The nanobody studied here covers a surface of a nitrate reductase from Planctomycetota, possibly a single domain of the enzyme. Two helical stretches form much of this surface, with strands and loops alongside, and it mixes hydrophobic side chains with acidic and basic ones.

The target sequence is: MINLFGQKSPRDPDAVLRIKQWAIELLGLGSDVAVTVMQLNCTEEGCPDVETVVGILEPGCQRKFKVFKPLAEVLRDDLEKVVRESIKEQE

The starting nanobody is: QVQLVESGGGLVQAGGSLRLSCAASGSVFSGRAMGWYRQAPGKQRELVAAILSPDLIWYADSVKGRFTLSRDNAKNTVYLQMNSLKPEDTAVYYCNVLFHGRYWGQGTQVTVSS

Structure prediction before any mutation:
Amino acid sequence: MINLFGQKSPRDPDAVLRIKQWAIELLGLGSDVAVTVMQLNCTEEGCPDVETVVGILEPGCQRKFKVFKPLAEVLRDDLEKVVRESIKEQE
Amino acid sequence: QVQLVESGGGLVQAGGSLRLSCAASGSVFSGRAMGWYRQAPGKQRELVAAILSPDLIWYADSVKGRFTLSRDNAKNTVYLQMNSLKPEDTAVYYCNVLFHGRYWGQGTQVTVSS
Repeated sequence: MINLFGQKSPRDPDAVLRIKQWAIELLGLGSDVAVTVMQLNCTEEGCPDVETVVGILEPGCQRKFKVFKPLAEVLRDDLEKVVRESIKEQE
Repeated sequence: QVQLVESGGGLVQAGGSLRLSCAASGSVFSGRAMGWYRQAPGKQRELVAAILSPDLIWYADSVKGRFTLSRDNAKNTVYLQMNSLKPEDTAVYYCNVLFHGRYWGQGTQVTVSS
């Protein structure tokens, strides 16, 4: 199955919806915030073949969280972990 | 635009306690991941406590066990209970949304005397 951008994506979009819902719950996101979930090729050395990127977009501000797992394998705990790590790096 | 009003600061002796309040306006802000920050003179602002969800509250190591963050969604207010205060806790304390905090209020001064 090919999405709107000609990319192969998961045949079952339930993982995208699940991850979006987890991000909304973890961060308390309101209706003015767009959440994107995409699986991308990971080209960094030592990285698995693919990564899942969760984007948080609102007017004048954006943030990304990367989980080094295929979309279908991402768990809530994975997202919690990367969000928690981002707190330590916030400046 | 969201307005954040910090209050509850003051002068206290070491070992004392204070309760800070952060009143947020705007329905968009309700339930948002929120944090308490502090800034001592000549230092960078640092995150000391954060609430991401009812089940996920984070504290910096320097305040863990002494500070307690809580939220009252009905009042759209976040609290920071600060116990066993130390002189190094002296700072201006601010609240803001996590990750997207473009606006900072005036803060509330906390001064801990030795």

Residues are numbered sequentially along each chain, without an antibody numbering scheme, and every mutation is in the nanobody. All structures are computed, as is every verdict on whether binding strengthens, weakens or holds steady. Each round modifies the current lead, the best design so far. At first this is the starting nanobody, which has no reliably modelled position on the target and hence no contacts to assign.

The first round makes G31N in CDR1. Predicted affinity is essentially unchanged, and the mutation is not kept. Adding a small amide side chain leaves the binding mode as uncertain as before.

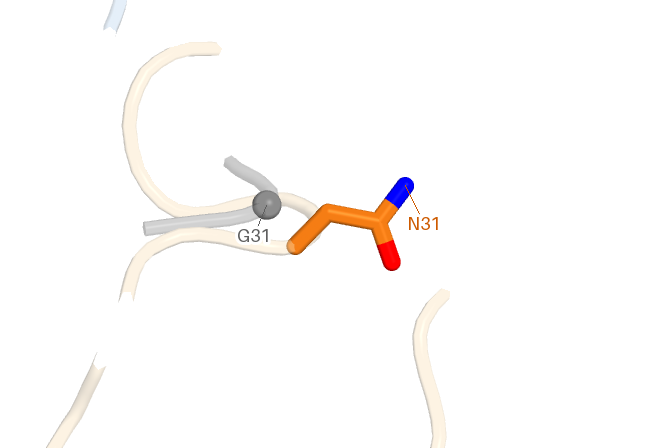
G31N, with no target residue near enough to draw; close-ups show the old side chain in gray, the new one in orange and target residues in blue. Here and below, any dashes link polar atoms that lie close in one sampled model; a bond that most other predictions lack is treated as absent in the text.

F99V replaces an aromatic ring in CDR3, whose partners are as yet undefined, with a small branched group. This is expected to reduce affinity. The variant also lacks a dependable placement, so lost hydrophobic surface is only a tentative explanation.

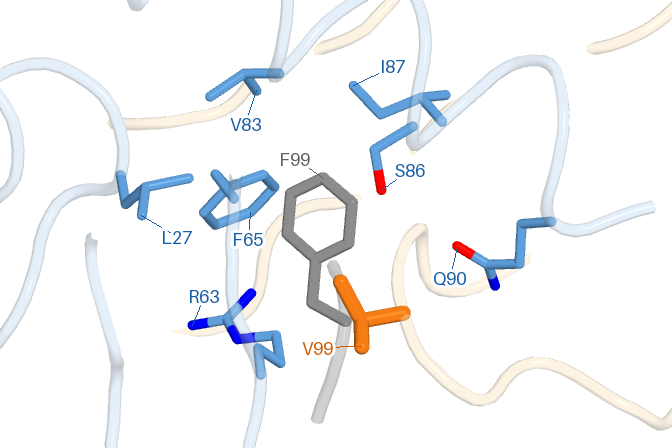
F99V with target residues L27, R63, F65 and I87.

Next door, L98N exchanges a leucine with no assigned contacts for a polar residue of similar size. Predicted affinity is lower, and leucine stays. The complex remains unresolved, although the result would fit a position that prefers a nonpolar side chain.

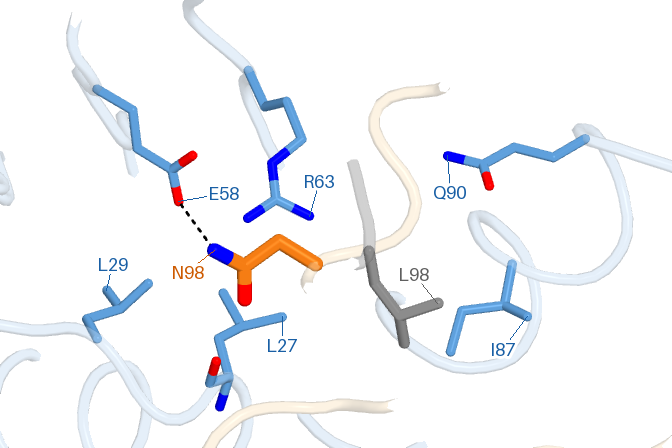
L98N with target residues L27, L29, E58 and I87.

In CDR2, L52T shortens another such leucine and adds a hydroxyl. The change is expected to reduce affinity and is dropped. Threonine offers less surface to bury, but no trustworthy structure is available to confirm this as the cause.

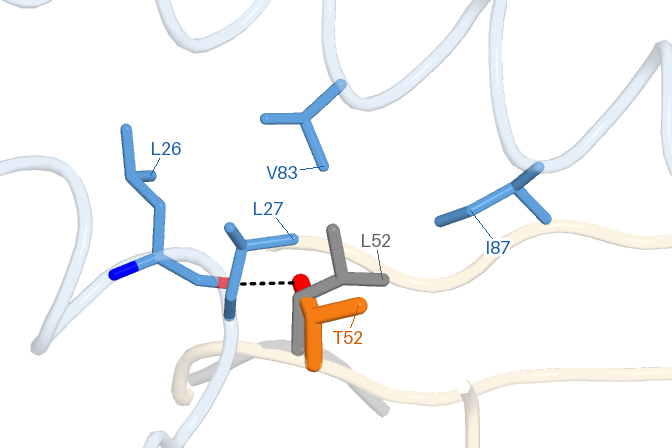
L52T with target residues L26, L27, V83 and I87.

S53G removes the side chain of the adjacent serine, likewise without known partners. Predicted affinity is higher, and this variant becomes the current lead. The nanobody now has a well-defined position, with G53 making a backbone-to-backbone hydrogen bond to the target's L26. Glycine's small size and conformational freedom probably let CDR2 approach the helix closely.

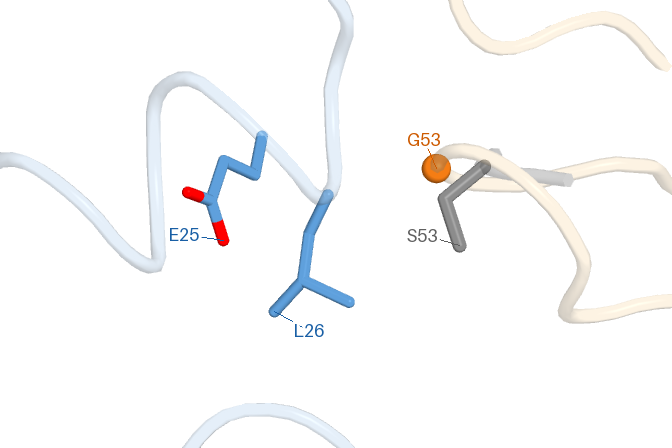
S53G with target residues E25 and L26.

The following round pairs V28I in CDR1 with P54K in CDR2. V28 only grazes the target's D32, and P54 its E25. Predicted affinity stays about level, so neither mutation is retained. Neither new residue holds a contact, and the lysine forms no lasting salt bridge with E25.

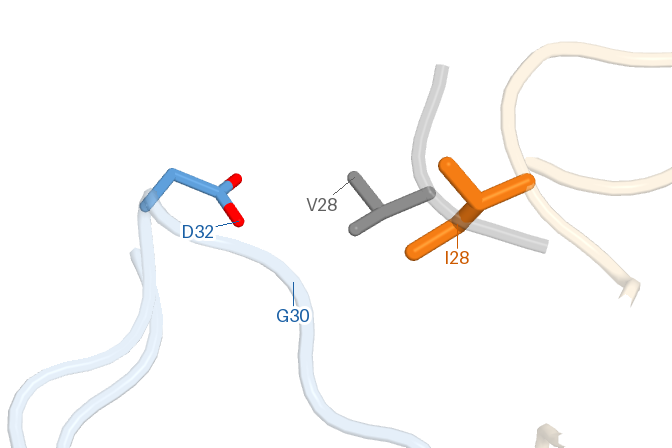
V28I with target residues G30 and D32.

H100S alters a CDR3 histidine that hydrogen-bonds to the target's E58 and rests against both that residue and C61. The mutation is expected to enhance affinity and joins the current lead. Serine merely brushes the target's C61 and Q90, so the contacts do not explain the gain. A modelled hydrogen bond evidently need not make a residue the best choice.

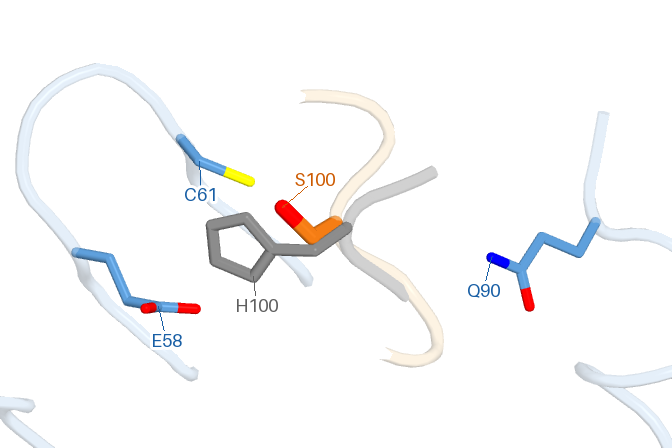
H100S with target residues E58, C61 and Q90.

R32Y and L56G are then made together. In CDR1, R32 lies against the target's L29 and forms a salt bridge with its E58; in CDR2, L56 lightly touches the target's L26 and R84. Predicted affinity is far lower, and the nanobody loses its defined placement. Tyrosine cannot supply the positive charge, while glycine may loosen CDR2, but the pairing prevents blaming either alone.

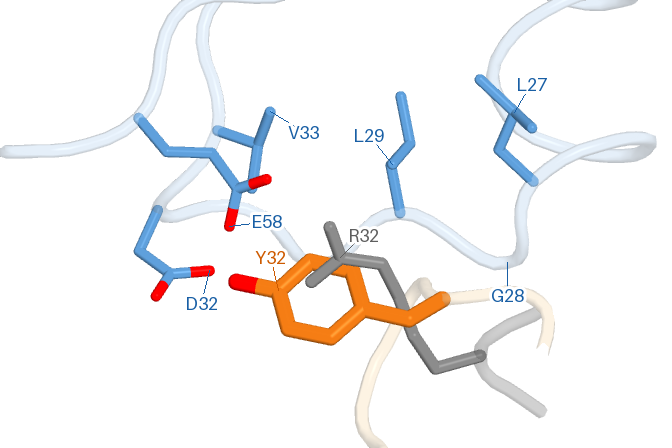
R32Y, overlaid on the earlier design's pose, with target residues L27, L29, D32 and E58.

F99H returns to the CDR3 phenylalanine, now seen nestled among the target's L27, R63, F65, V83, S86, I87 and Q90, with a backbone hydrogen bond to Q90. Histidine is expected to reduce affinity sharply. No credible complex remains, which suggests that a smaller, polar ring suits this largely hydrophobic pocket poorly.

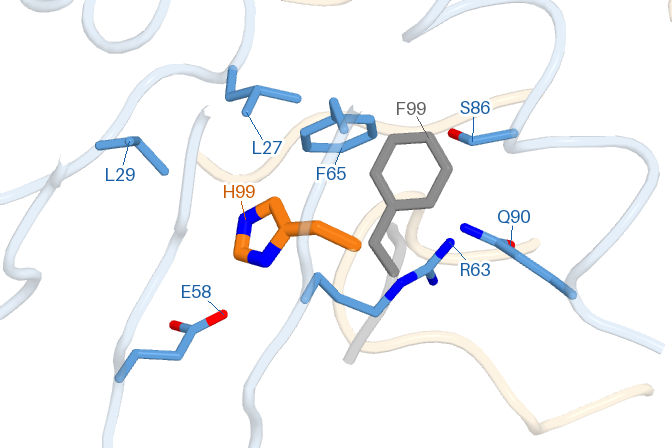
F99H with target residues L27, R63, F65 and S86.

The next pair is A33M in CDR1 and W58L in CDR2. A33 sits against the target's L27, their backbones joined by a hydrogen bond, and W58 leans on the target's I87. Predicted affinity falls steeply, and the binding mode becomes uncertain. Methionine may crowd the close backbone approach, or leucine may cover the helix less well than tryptophan; these effects cannot be separated here.

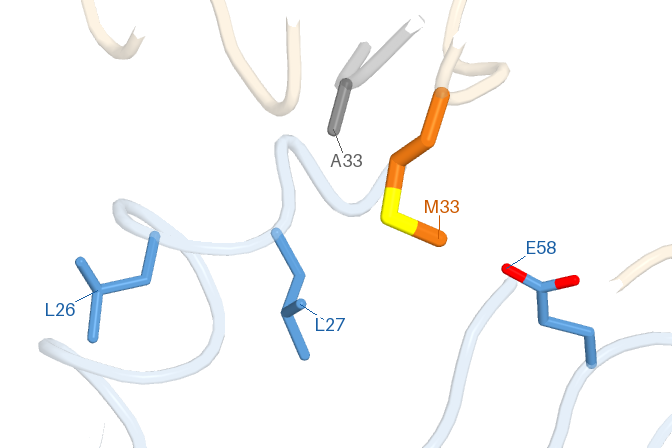
A33M with target residues L26, L27 and E58.

R32W changes only the arginine that touches the target's L29 and pairs with its E58. Predicted affinity is much lower, again without a settled position on the target. Both aromatic replacements remove the charge and add a rigid ring, so this site probably needs arginine's salt bridge, its flexible shape, or both.

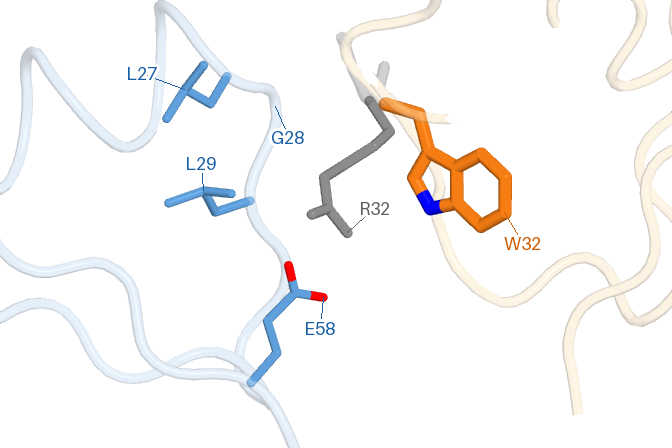
R32W, overlaid on the earlier design's pose, with target residues L27, G28, L29 and E58.

F99V is now tested in the current lead, where the phenylalanine spans the pocket between the target's L27, F65 and I87. Valine is expected to reduce affinity here too. It touches the target's L27, I56, R63 and F65 and makes a backbone hydrogen bond to R63, but gives up the helical residues V83, S86, I87 and Q90. Elsewhere, the nanobody's R32 gains a hydrogen bond to the target's L27 backbone, while its W58 leaves I87. Valine seems too short to engage both sides of the pocket.

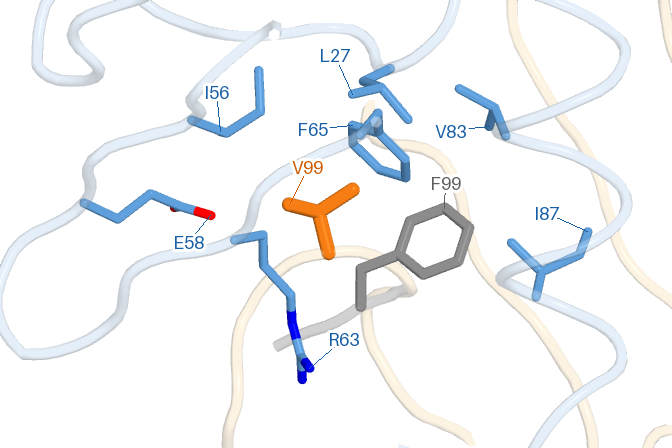
F99V with target residues L27, I56, R63 and F65.

A50V enlarges a CDR2 alanine that just reaches the target's I87. Predicted affinity is lower, so alanine remains. This is despite V50 packing against I87 and the nanobody's L52 gaining contact with the target's V83. The added contacts do not account for the loss, though a branched side chain might strain a tight fit.

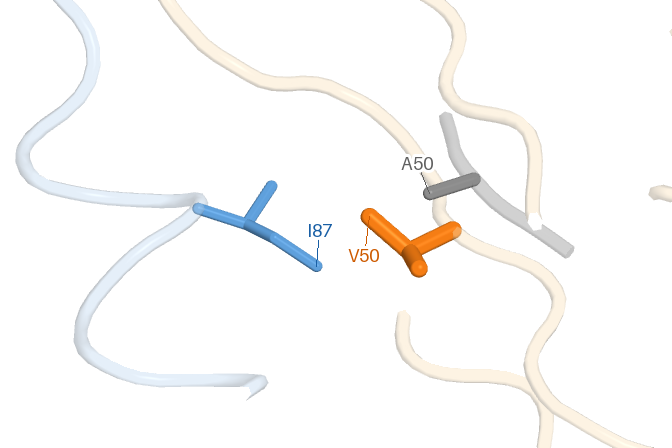
A50V with target residue I87.

F99G strips away the ring that lies among the target's L27, F65, V83 and I87. A large drop in affinity is predicted, and the complex is no longer well defined. Glycine presumably leaves the pocket empty and makes CDR3 more flexible.

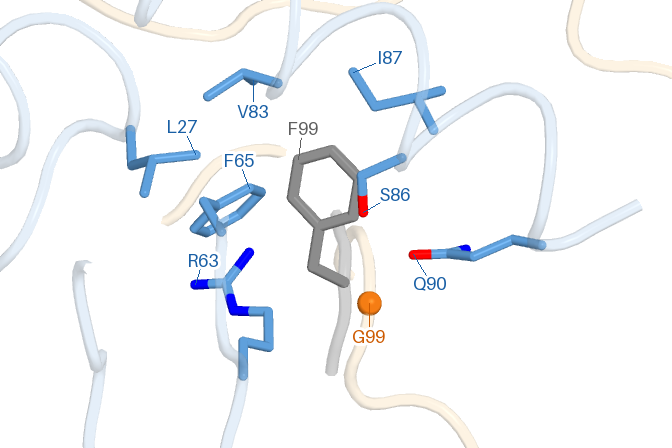
F99G with target residues L27, F65, V83 and I87.

F99D puts a carboxylate in place of the same ring, whose neighbours also include the target's R63. This is expected to reduce affinity severely, and no reliable placement emerges. Any attraction to R63 is probably outweighed by the cost of burying a charge. Across the replacements tested, the position appears to need both bulk and hydrophobicity.

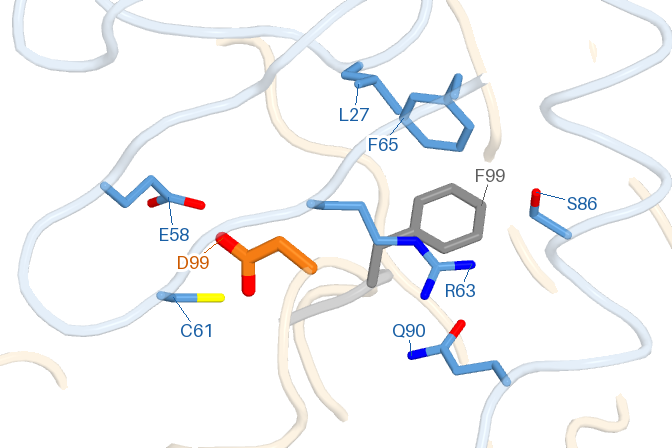
F99D, overlaid on the earlier design's pose, with target residues L27, E58, R63 and F65.

P54T changes a CDR2 proline that has no persistent target contact in the current lead. Predicted affinity is higher, and the mutation is carried forward. T54 settles against the target's L26, while the nanobody's L52 picks up V83 and its R102 picks up P59 on the target. Since lysine brought no benefit in its paired test, threonine's compact fit against L26 is a likelier cause than simply removing proline.

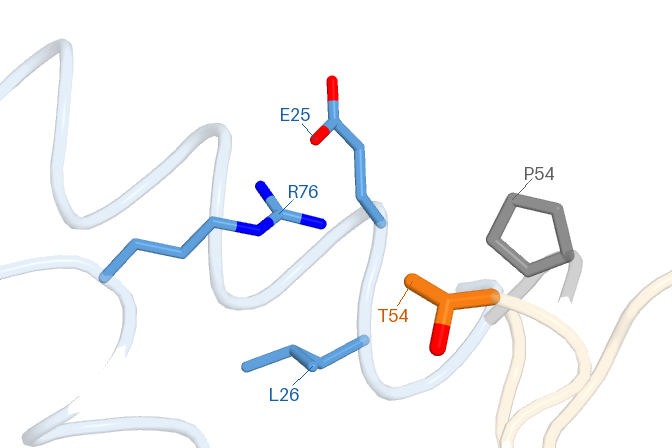
P54T with target residues E25, L26 and R76.

L56R and W58Y alter two CDR2 residues that lie against the target's R84 and I87, respectively. Together they are expected to enhance affinity, and both enter the current lead. R56 forms a salt bridge with the target's E80, while Y58 hydrogen-bonds to E80 and packs against R84. The framework also engages: Y37 hydrogen-bonds to the target's I87 backbone, R45 meets Q90 and L47 meets K88. In CDR3, F99 loses contact with the target's I87, and R102 with its P59. The polar pairing with E80 plausibly drives the gain, though neither mutation is tested alone.

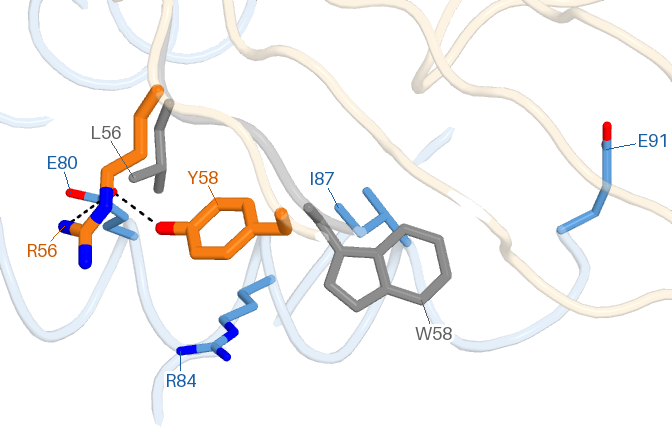
L56R and W58Y with target residues E80, R84, I87 and E91.

Between those two positions, I57T replaces an isoleucine that makes no sustained contact with the target. Predicted affinity is higher, and the mutation is kept. Threonine makes no sustained contact either, but the framework rearranges around the target's Q90. Y37 switches its hydrogen bond from the target's I87 backbone to Q90, and L47 takes over from R45 in packing and backbone bonding there. The benefit seems indirect, perhaps arising from a shift in how CDR2 sits.

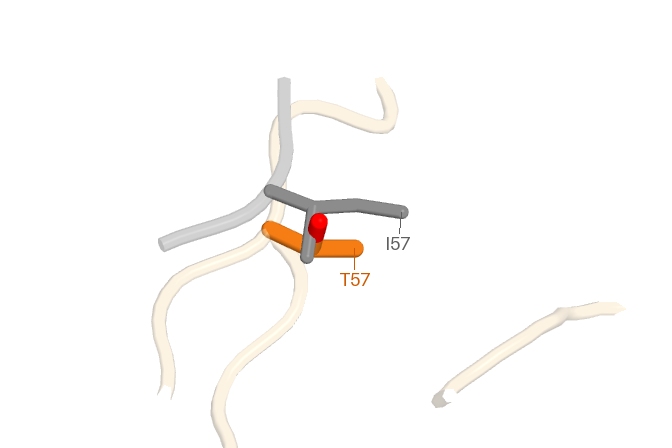
I57T, with no target residue near enough to draw.

The best design overall carries S53G, P54T, L56R, I57T, W58Y and H100S. Its predicted affinity is far higher than that of the starting nanobody, and its interface is modelled with confidence.

Its sequence is: QVQLVESGGGLVQAGGSLRLSCAASGSVFSGRAMGWYRQAPGKQRELVAAILGTDRTYYADSVKGRFTLSRDNAKNTVYLQMNSLKPEDTAVYYCNVLFSGRYWGQGTQVTVSS

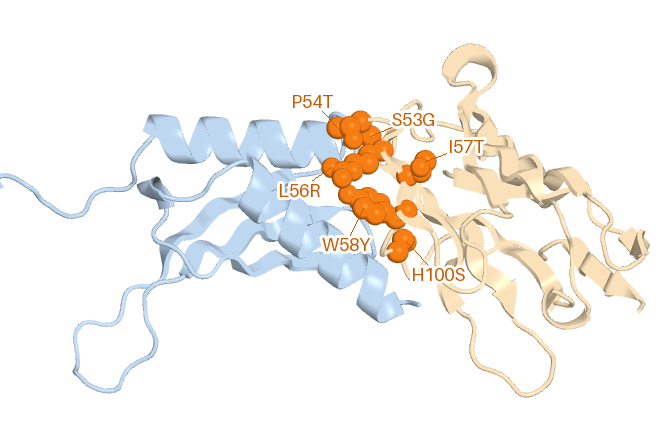
The final complex, with the target in pale blue, the nanobody in pale orange and side chains that differ from the start as orange spheres.

For this target, the predictions favor a large hydrophobic ring at nanobody position 99, filling the pocket lined by the target's L27, F65, V83 and I87. They favor arginine at 32, opposite the target's E58, and small residues where the backbones meet: the nanobody's A33 against L27 and its G53 against L26. The nanobody's L52 and T54 also cover the target's L26, while its A50 and L98 rest on I87.

Around this core, the preferred partners are mostly polar. The nanobody's R56 and Y58 both engage the target's E80, although R56 also lies near the like-charged R84. Serine is favored over histidine at 100, and threonine over isoleucine at 57. Further modelled contacts, not tested by mutation, join the nanobody's Y37 and L47 to the target's Q90, D61 to K88, and R102 to the loop at P59 and G60.

The predictions argue against small, polar or charged residues at 99, aromatic rings at 32, shorter polar replacements for the leucines at 52 and 98, and valine at 50. Methionine at 33, glycine at 56 and leucine at 58 also warrant caution, though each was tested only alongside another mutation.